Target, an alpha/beta hydrolase from Bacillales: MQPNIQEHSAKIGTHTMFYRKAGSGSQTVVLMHGIPTNSFLWIEVIPRLAERFTVIAPDMIGYGKSSRASHEELTLPKQADHVRLLLDQLGVHEAHFIGHDLGSGVTQIFATKNPERVSSFVIIDGVAFSNWPLPKVVSLRYPTAPEFEPSPLFIERMMREGLLHQEQLTPELLKAMVEPFQTPSGPSELKEASLALEHHQTEEIVPQLKELTMPATILFGQYDRYLPPYWGLRLSETIPNATFKVLPDCSHYSMIDNPMVVVEEFMLHLEKAATVSV

Starting minibinder: MMTREEKRKKLLKLIIQQVEISLQEDDNGDPPDLDFSFFDLDKFDSSDPEQLRKFLRQLKKIAENNPNFKYEFPGFISVLRSYYPDDVFDDFER

Backbone model:
Amino acid sequence: MQPNIQEHSAKIGTHTMFYRKAGSGSQTVVLMHGIPTNSFLWIEVIPRLAERFTVIAPDMIGYGKSSRASHEELTLPKQADHVRLLLDQLGVHEAHFIGHDLGSGVTQIFATKNPERVSSFVIIDGVAFSNWPLPKVVSLRYPTAPEFEPSPLFIERMMREGLLHQEQLTPELLKAMVEPFQTPSGPSELKEASLALEHHQTEEIVPQLKELTMPATILFGQYDRYLPPYWGLRLSETIPNATFKVLPDCSHYSMIDNPMVVVEEFMLHLEKAATVSV
Amino acid sequence: MMTREEKRKKLLKLIIQQVEISLQEDDNGDPPDLDFSFFDLDKFDSSDPEQLRKFLRQLKKIAENNPNFKYEFPGFISVLRSYYPDDVFDDFER
């Protein structure tokens, strides 16, 4: 029986932030997507985690069904501030975080700025150090260039090249990723999202990462061509209580390639972390 | 816990795996002109800076001949700097 996934919105300053919510567990798990995805990335993950946890999966400002904004509001530090305000409004004072791609960077920044708010975290196929933004993502800054791909084609190519198992890119999943940017302003919105991305945002917090004390798990798909697994080893050696695992049947979108294995790894992490600290 | 040498070998193993994945996807049909024996980690002394330089010279040659691989080479350098003195990398700066 799948738990009901509720759709909500909250006003965060001048923005509206959309989030998916499921479950009623006493502990909360926050799921953070990246570029150019949204909370639908987690659609196979949410029901499984919701059997034991309250699950919150926001669409970051500038993405999915959330407000659009200029790039100054879309930097990873700003996204961490937006998520903090959402959690304050929801009465969530402490949570586990799971971050994918850009959501990895948001999670790292959030944990370094608000360590008392983070029970544990997982990084999966994530940005770290200088491994981002990709040239493909930088290309979104130039929507008038002759080689520019329209948003639907760009998004579909990003998804397909980031998956090991092409059959997992269902029409429903592709539609969910494409529709939020399939508007006349979609190209300019993706440009603003790309303009916000500077790898210094994760590099500058490395000294603070070395001081973190909460449990962390670092997961990378073996075939992740966007963000190769050797970055995960370095990240796990930087964060004192981190472990690292390579997922052998996964690429960049591990939660789509192999949702059951990914949920197993999340539950292993969460069960261990919930026993130790809460 | 892993020793420093075990960490270096794990990192080199992950780099080698990424190279193998990239070469298998080369649609050009030409095999790379390199000596694959440098990929035998059991015979490779990862703690010897000169052996690492030889490894990096081969990787740089691969990167120059494979456009998608070209962006990964700076990443290899960036990660390896955590485990070796900076002067190991003098010949590999852009």

All structures and binding effects described here were computed, and none has been tested by experiment.

## Variant 1

Relative to the starting baseline, leucine 14 to tryptophan was predicted to bind far worse. Leu14, in the binder's first helix, had packed against target Tyr230, Leu233 and Phe244. The variant could not be placed reliably, suggesting that the indole was too bulky for this hydrophobic patch.

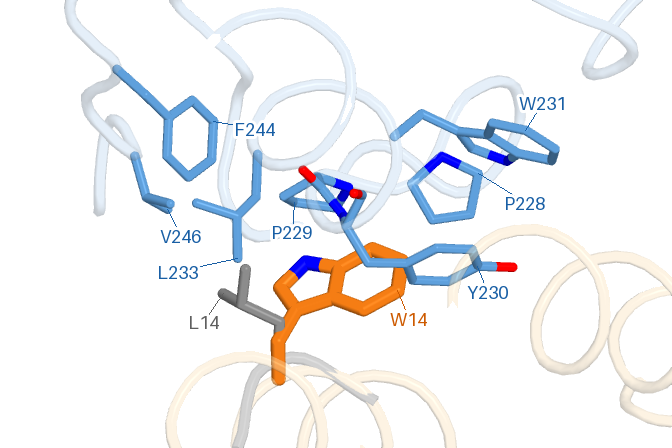
Leucine 14 to tryptophan, overlaid on the baseline pose near target Tyr230, Leu233 and Phe244, with the old side chain gray, the new one orange and target residues blue. Throughout, dashed lines are the polar contacts of just the one model drawn; the discussion ignores those that don't recur across predictions.

## Variant 2

When valine 79 to tyrosine was introduced in the third helix, predicted affinity fell. Valine had rested against target Tyr230, Trp231 and Arg234. Tyrosine traded Trp231 for Leu233 and hydrogen-bonded to Glu237 and the Arg234 backbone, while binder Gln18 lost contact with Tyr230. The new bonds apparently did not compensate for the disturbed packing.

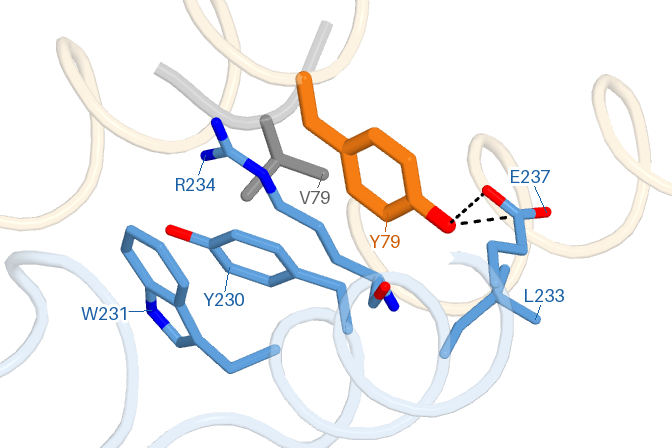
Valine 79 to tyrosine, with target Tyr230, Trp231, Leu233, Arg234 and Glu237.

## Variant 3

With proline 49 to arginine applied, modeled binding was maintained. Neither side chain at this second-helix position made lasting contact with the target, and the baseline was retained.

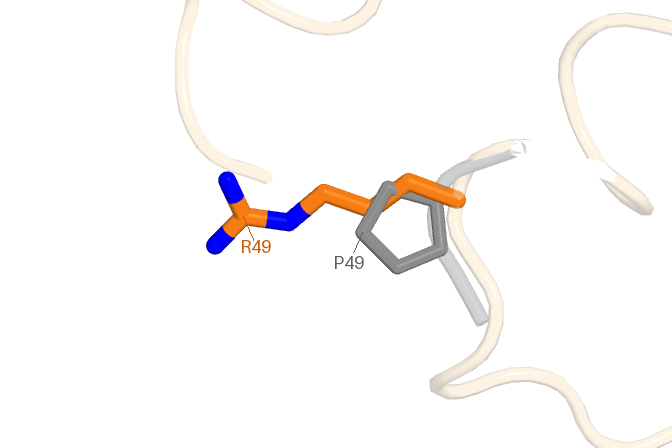
Proline 49 to arginine, with no target residue close enough to show.

## Variant 4

For methionine 2 to valine, leucine 14 to isoleucine, glutamine 18 to methionine and glycine 75 to phenylalanine together, predicted binding was far lower. Met2 and Gly75 had only grazed the target, whereas Leu14 occupied the hydrophobic patch and Gln18 lay against target Pro228 and Tyr230. No dependable binding mode emerged, and the individual effects could not be separated.

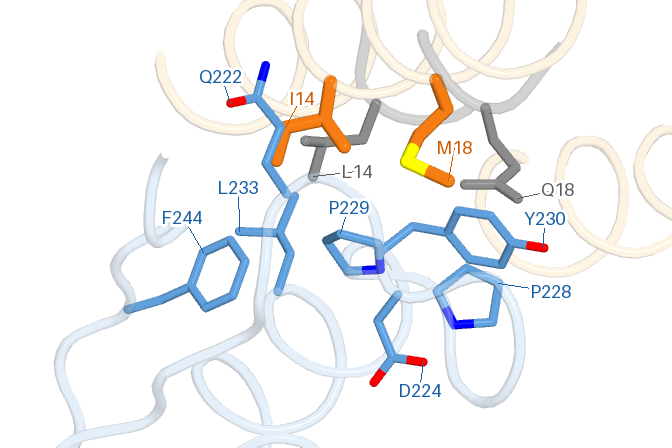
Leucine 14 to isoleucine and glutamine 18 to methionine, with target Pro228, Tyr230, Leu233 and Phe244.

## Variant 5

The leucine 14 to proline substitution severely compromised predicted affinity, leaving the binder's position uncertain. Proline probably distorted the helix and could not replace leucine's packing on target Tyr230, Leu233 and Phe244. Together with the tryptophan result, this suggested a site sensitive to side-chain shape.

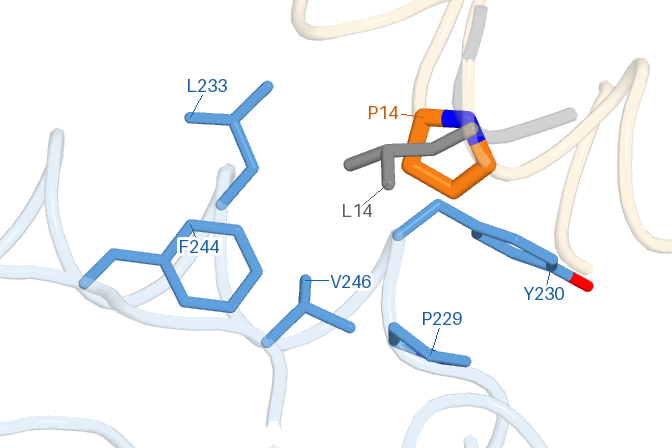
Leucine 14 to proline, overlaid on the baseline pose near target Tyr230, Leu233 and Phe244.

## Variant 6

Relative to the baseline, a variant combining glutamine 18 to glutamate, glutamate 25 to glutamine, serine 78 to glycine and tyrosine 83 to asparagine was predicted to bind worse. It had no reliable placement. The substitutions removed the charge that paired Glu25 with target Arg225 and the Ser78 hydroxyl that bonded to target Arg234. They also charged position 18 and shortened position 83, and any of these changes could have contributed.

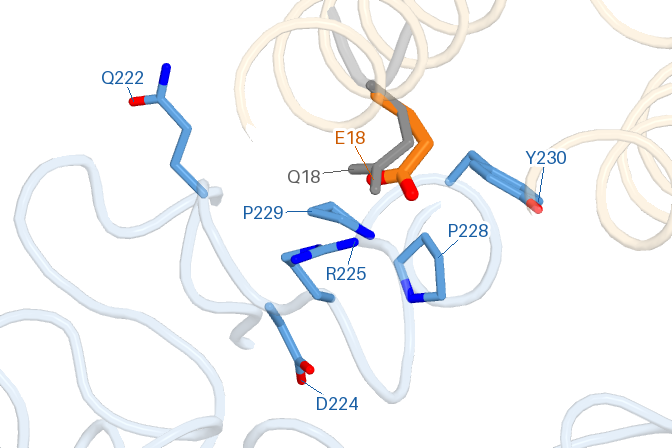
Glutamine 18 to glutamate, with target Arg225, Pro228 and Tyr230.

## Variant 7

When isoleucine 21 to alanine was introduced, computed affinity fell. Isoleucine had packed from the first helix onto target Tyr223, whereas alanine made no persistent contact. A methyl group was probably too short to reach the ring.

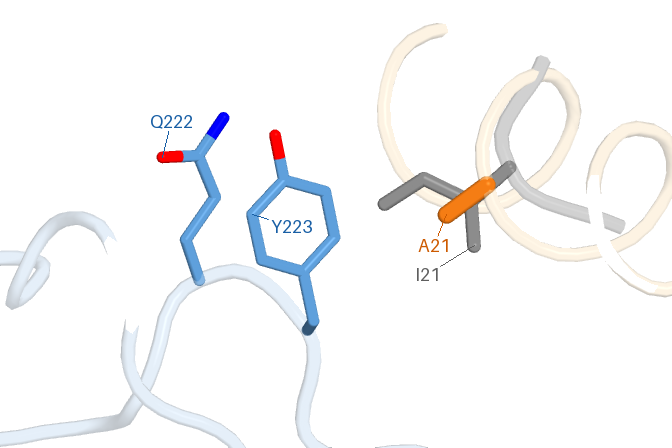
Isoleucine 21 to alanine, with target Gln222 and Tyr223.

## Variant 8

With serine 78 to glutamate applied, predicted binding was enhanced. Serine, in the third helix, had hydrogen-bonded to target Arg234. Glutamate formed a salt bridge with that arginine, hydrogen-bonded to Ser130 and packed against Trp231, while binder Leu11 gained contact with target Leu233. The added reach and complementary charge apparently outweighed repulsion from nearby target Glu203. This variant became the baseline.

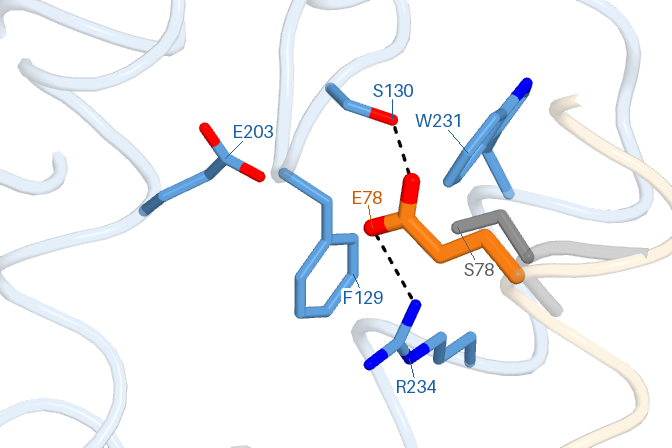
Serine 78 to glutamate, with target Ser130, Glu203, Trp231 and Arg234.

## Variant 9

For tyrosine 83 to phenylalanine, predicted binding was higher. In the baseline, this third-helix tyrosine had hydrogen-bonded to target Glu237. Phenylalanine instead packed against Leu233, Arg234 and Glu237. Binder Lys7 gained a salt bridge to Glu237 and binder Ser82 packed on Arg234, although Glu25 no longer packed on target Arg225. Removing the hydroxyl may have let the ring settle and freed Glu237 for the lysine. The substitution was carried forward.

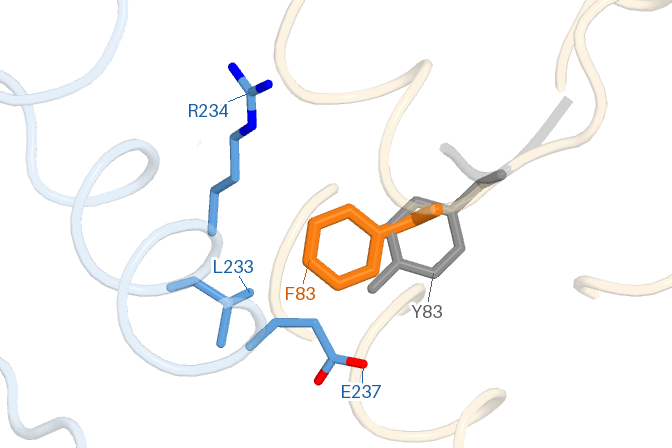
Tyrosine 83 to phenylalanine, with target Leu233, Arg234 and Glu237.

## Variant 10

The lysine 7 to arginine substitution left predicted affinity essentially unchanged. Both first-helix side chains packed against target Glu237 and formed a salt bridge with it, so either positive group seemed adequate. Lysine was retained.

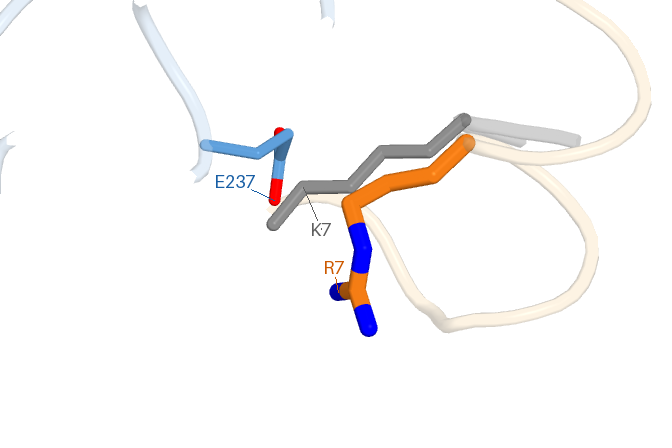
Lysine 7 to arginine, with target Glu237.

## Variant 11

Relative to the baseline, lysine 10 to leucine, isoleucine 21 to methionine, aspartate 27 to proline and glycine 75 to histidine were together predicted to bind better. Leu10 kept lysine's contacts with target Leu233 and Phe244 without placing a charge there, and Met21 preserved packing on target Tyr223. His75 packed against target Trp231, which glycine had hardly reached, while loop position 27 stayed clear of the interface. Binder Arg4 also gained a salt bridge to target Glu237, and binder Lys7 reached Leu233. Improved packing was a plausible cause, though no single substitution could be credited. All four entered the baseline.

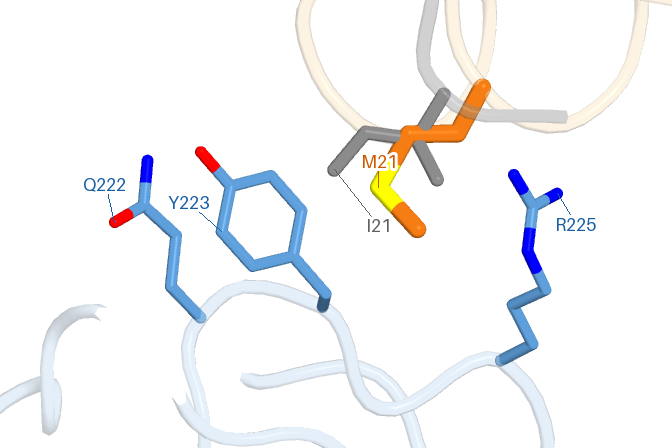
Isoleucine 21 to methionine, with target Gln222, Tyr223 and Arg225.

## Variant 12

When methionine 2 to isoleucine, leucine 11 to glutamate, histidine 75 to isoleucine and glutamate 78 to glutamine were combined, predicted affinity fell sharply, and no credible complex was obtained. Met2, Leu11 and His75 had packed on target Phe244, Leu233 and Trp231, respectively. Placing a charge beside Leu233 and neutralizing the partner of target Arg234 were both plausible liabilities, but neither was tested alone.

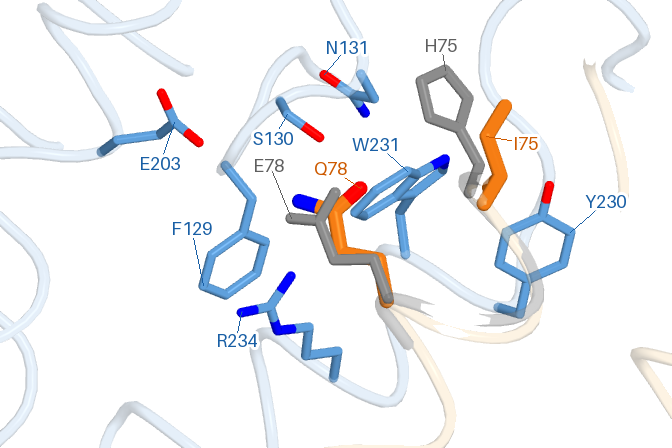
Glutamate 78 to glutamine and histidine 75 to isoleucine, overlaid on the baseline pose near target Ser130, Trp231 and Arg234.

## Variant 13

With phenylalanine 83 to arginine applied, modeled binding was greatly reduced. Arginine formed a salt bridge with target Glu237 but gave up the ring's packing on Leu233, Arg234 and Glu237. Binder Arg4 lost its own bridge to Glu237, and binder Lys7 and Leu14 lost contact with Leu233. As in the comparison with tyrosine, nonpolar packing appeared more valuable here than a polar bond.

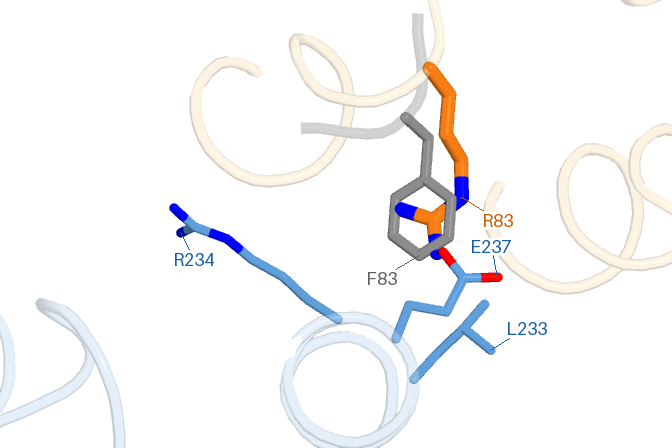
Phenylalanine 83 to arginine, with target Leu233, Arg234 and Glu237.

## Variant 14

For glutamine 17 to glutamate, serine 22 to isoleucine, leucine 41 to glutamate and aspartate 91 to glycine together, predicted binding was steady. Position 17 only brushed target Gln222 before and after, and the others stayed off the interface, which probably explained the tolerance. None was adopted.

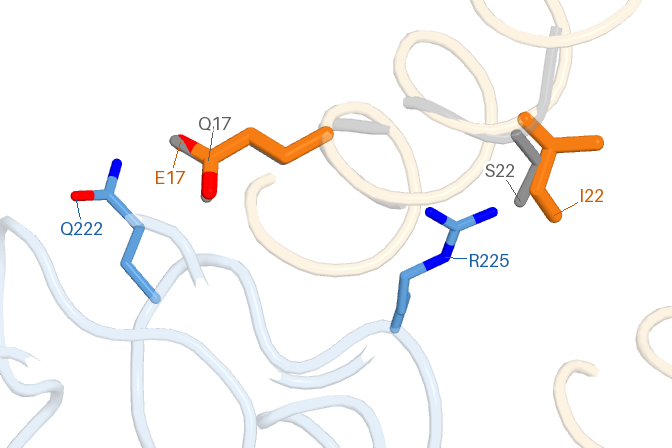
Glutamine 17 to glutamate and serine 22 to isoleucine, with target Gln222 and Arg225.

## Variant 15

The combination of arginine 4 to proline, isoleucine 15 to glutamine, histidine 75 to aspartate and serine 82 to arginine severely compromised predicted affinity and gave no trustworthy binding geometry. Ile15 had only skimmed target Tyr230. The other substitutions removed the charge paired with target Glu237, replaced the ring against target Trp231 with a carboxylate, and put a positive charge beside target Arg234. Their shares of the loss remained unresolved.

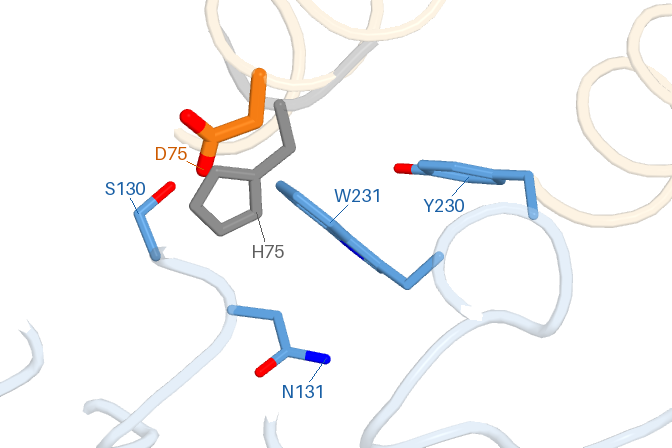
Histidine 75 to aspartate, with target Ser130, Asn131, Tyr230 and Trp231.

## Variant 16

Relative to the baseline, glutamate 72 to arginine was predicted to bind about the same. Glutamate had made no stable target contact from the third helix, whereas arginine hydrogen-bonded to the backbone of target Arg225 and packed on Pro228. Binder Leu11, His75 and Ser82 also gained interactions, but binder Lys7 and Leu14 lost target Leu233, and Leu10 lost target Phe244. Gains and losses apparently canceled, and the baseline stood.

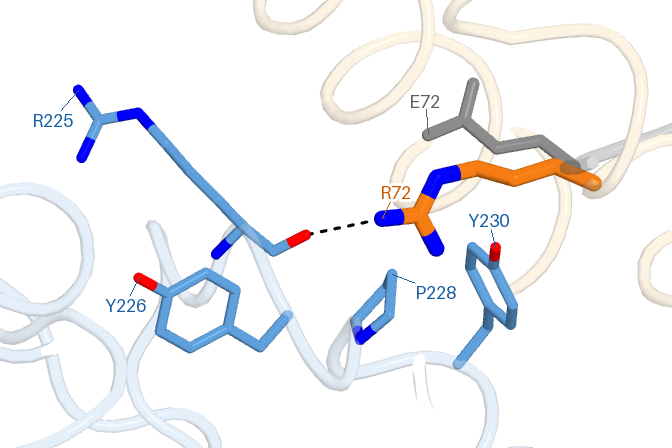
Glutamate 72 to arginine, with target Arg225, Pro228 and Tyr230.

## Final design

Variant 11 was the best overall, with a confidently modeled interface and far better predicted binding than the start. It carried the substitutions to Leu10, Met21, Pro27, His75, Glu78 and Phe83.

Final sequence: MMTREEKRKLLLKLIIQQVEMSLQEDPNGDPPDLDFSFFDLDKFDSSDPEQLRKFLRQLKKIAENNPNFKYEFPHFIEVLRSFYPDDVFDDFER

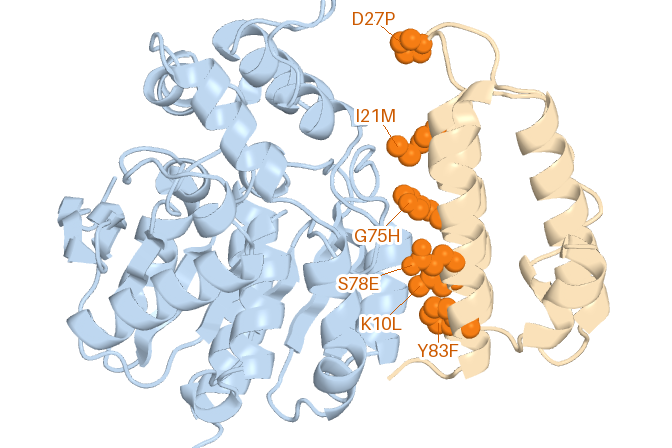
The final complex, with the target pale blue, the binder pale orange and side chains that differ from the start as orange spheres.

The predictions favored a binder whose first and third helices packed closely around target Tyr230, Trp231, Leu233 and Arg234 and the adjacent Phe244. The preferred binder residues were leucine at 14, a compact valine at 79, phenylalanine at 83, and a side chain at 21 long enough to reach target Tyr223, such as isoleucine or methionine. Binder Leu10, Leu11, Gln18, His75 and Phe76 completed the packing, although their contributions were not isolated. Around this core, the models favored glutamate at 78 against target Arg234 and Ser130, and accepted lysine or arginine at 7 against target Glu237.

The predictions disfavored tryptophan or proline at 14, alanine at 21, tyrosine at 79 and arginine at 83. New polar bonds brought no predicted gain when they came at the cost of hydrophobic packing.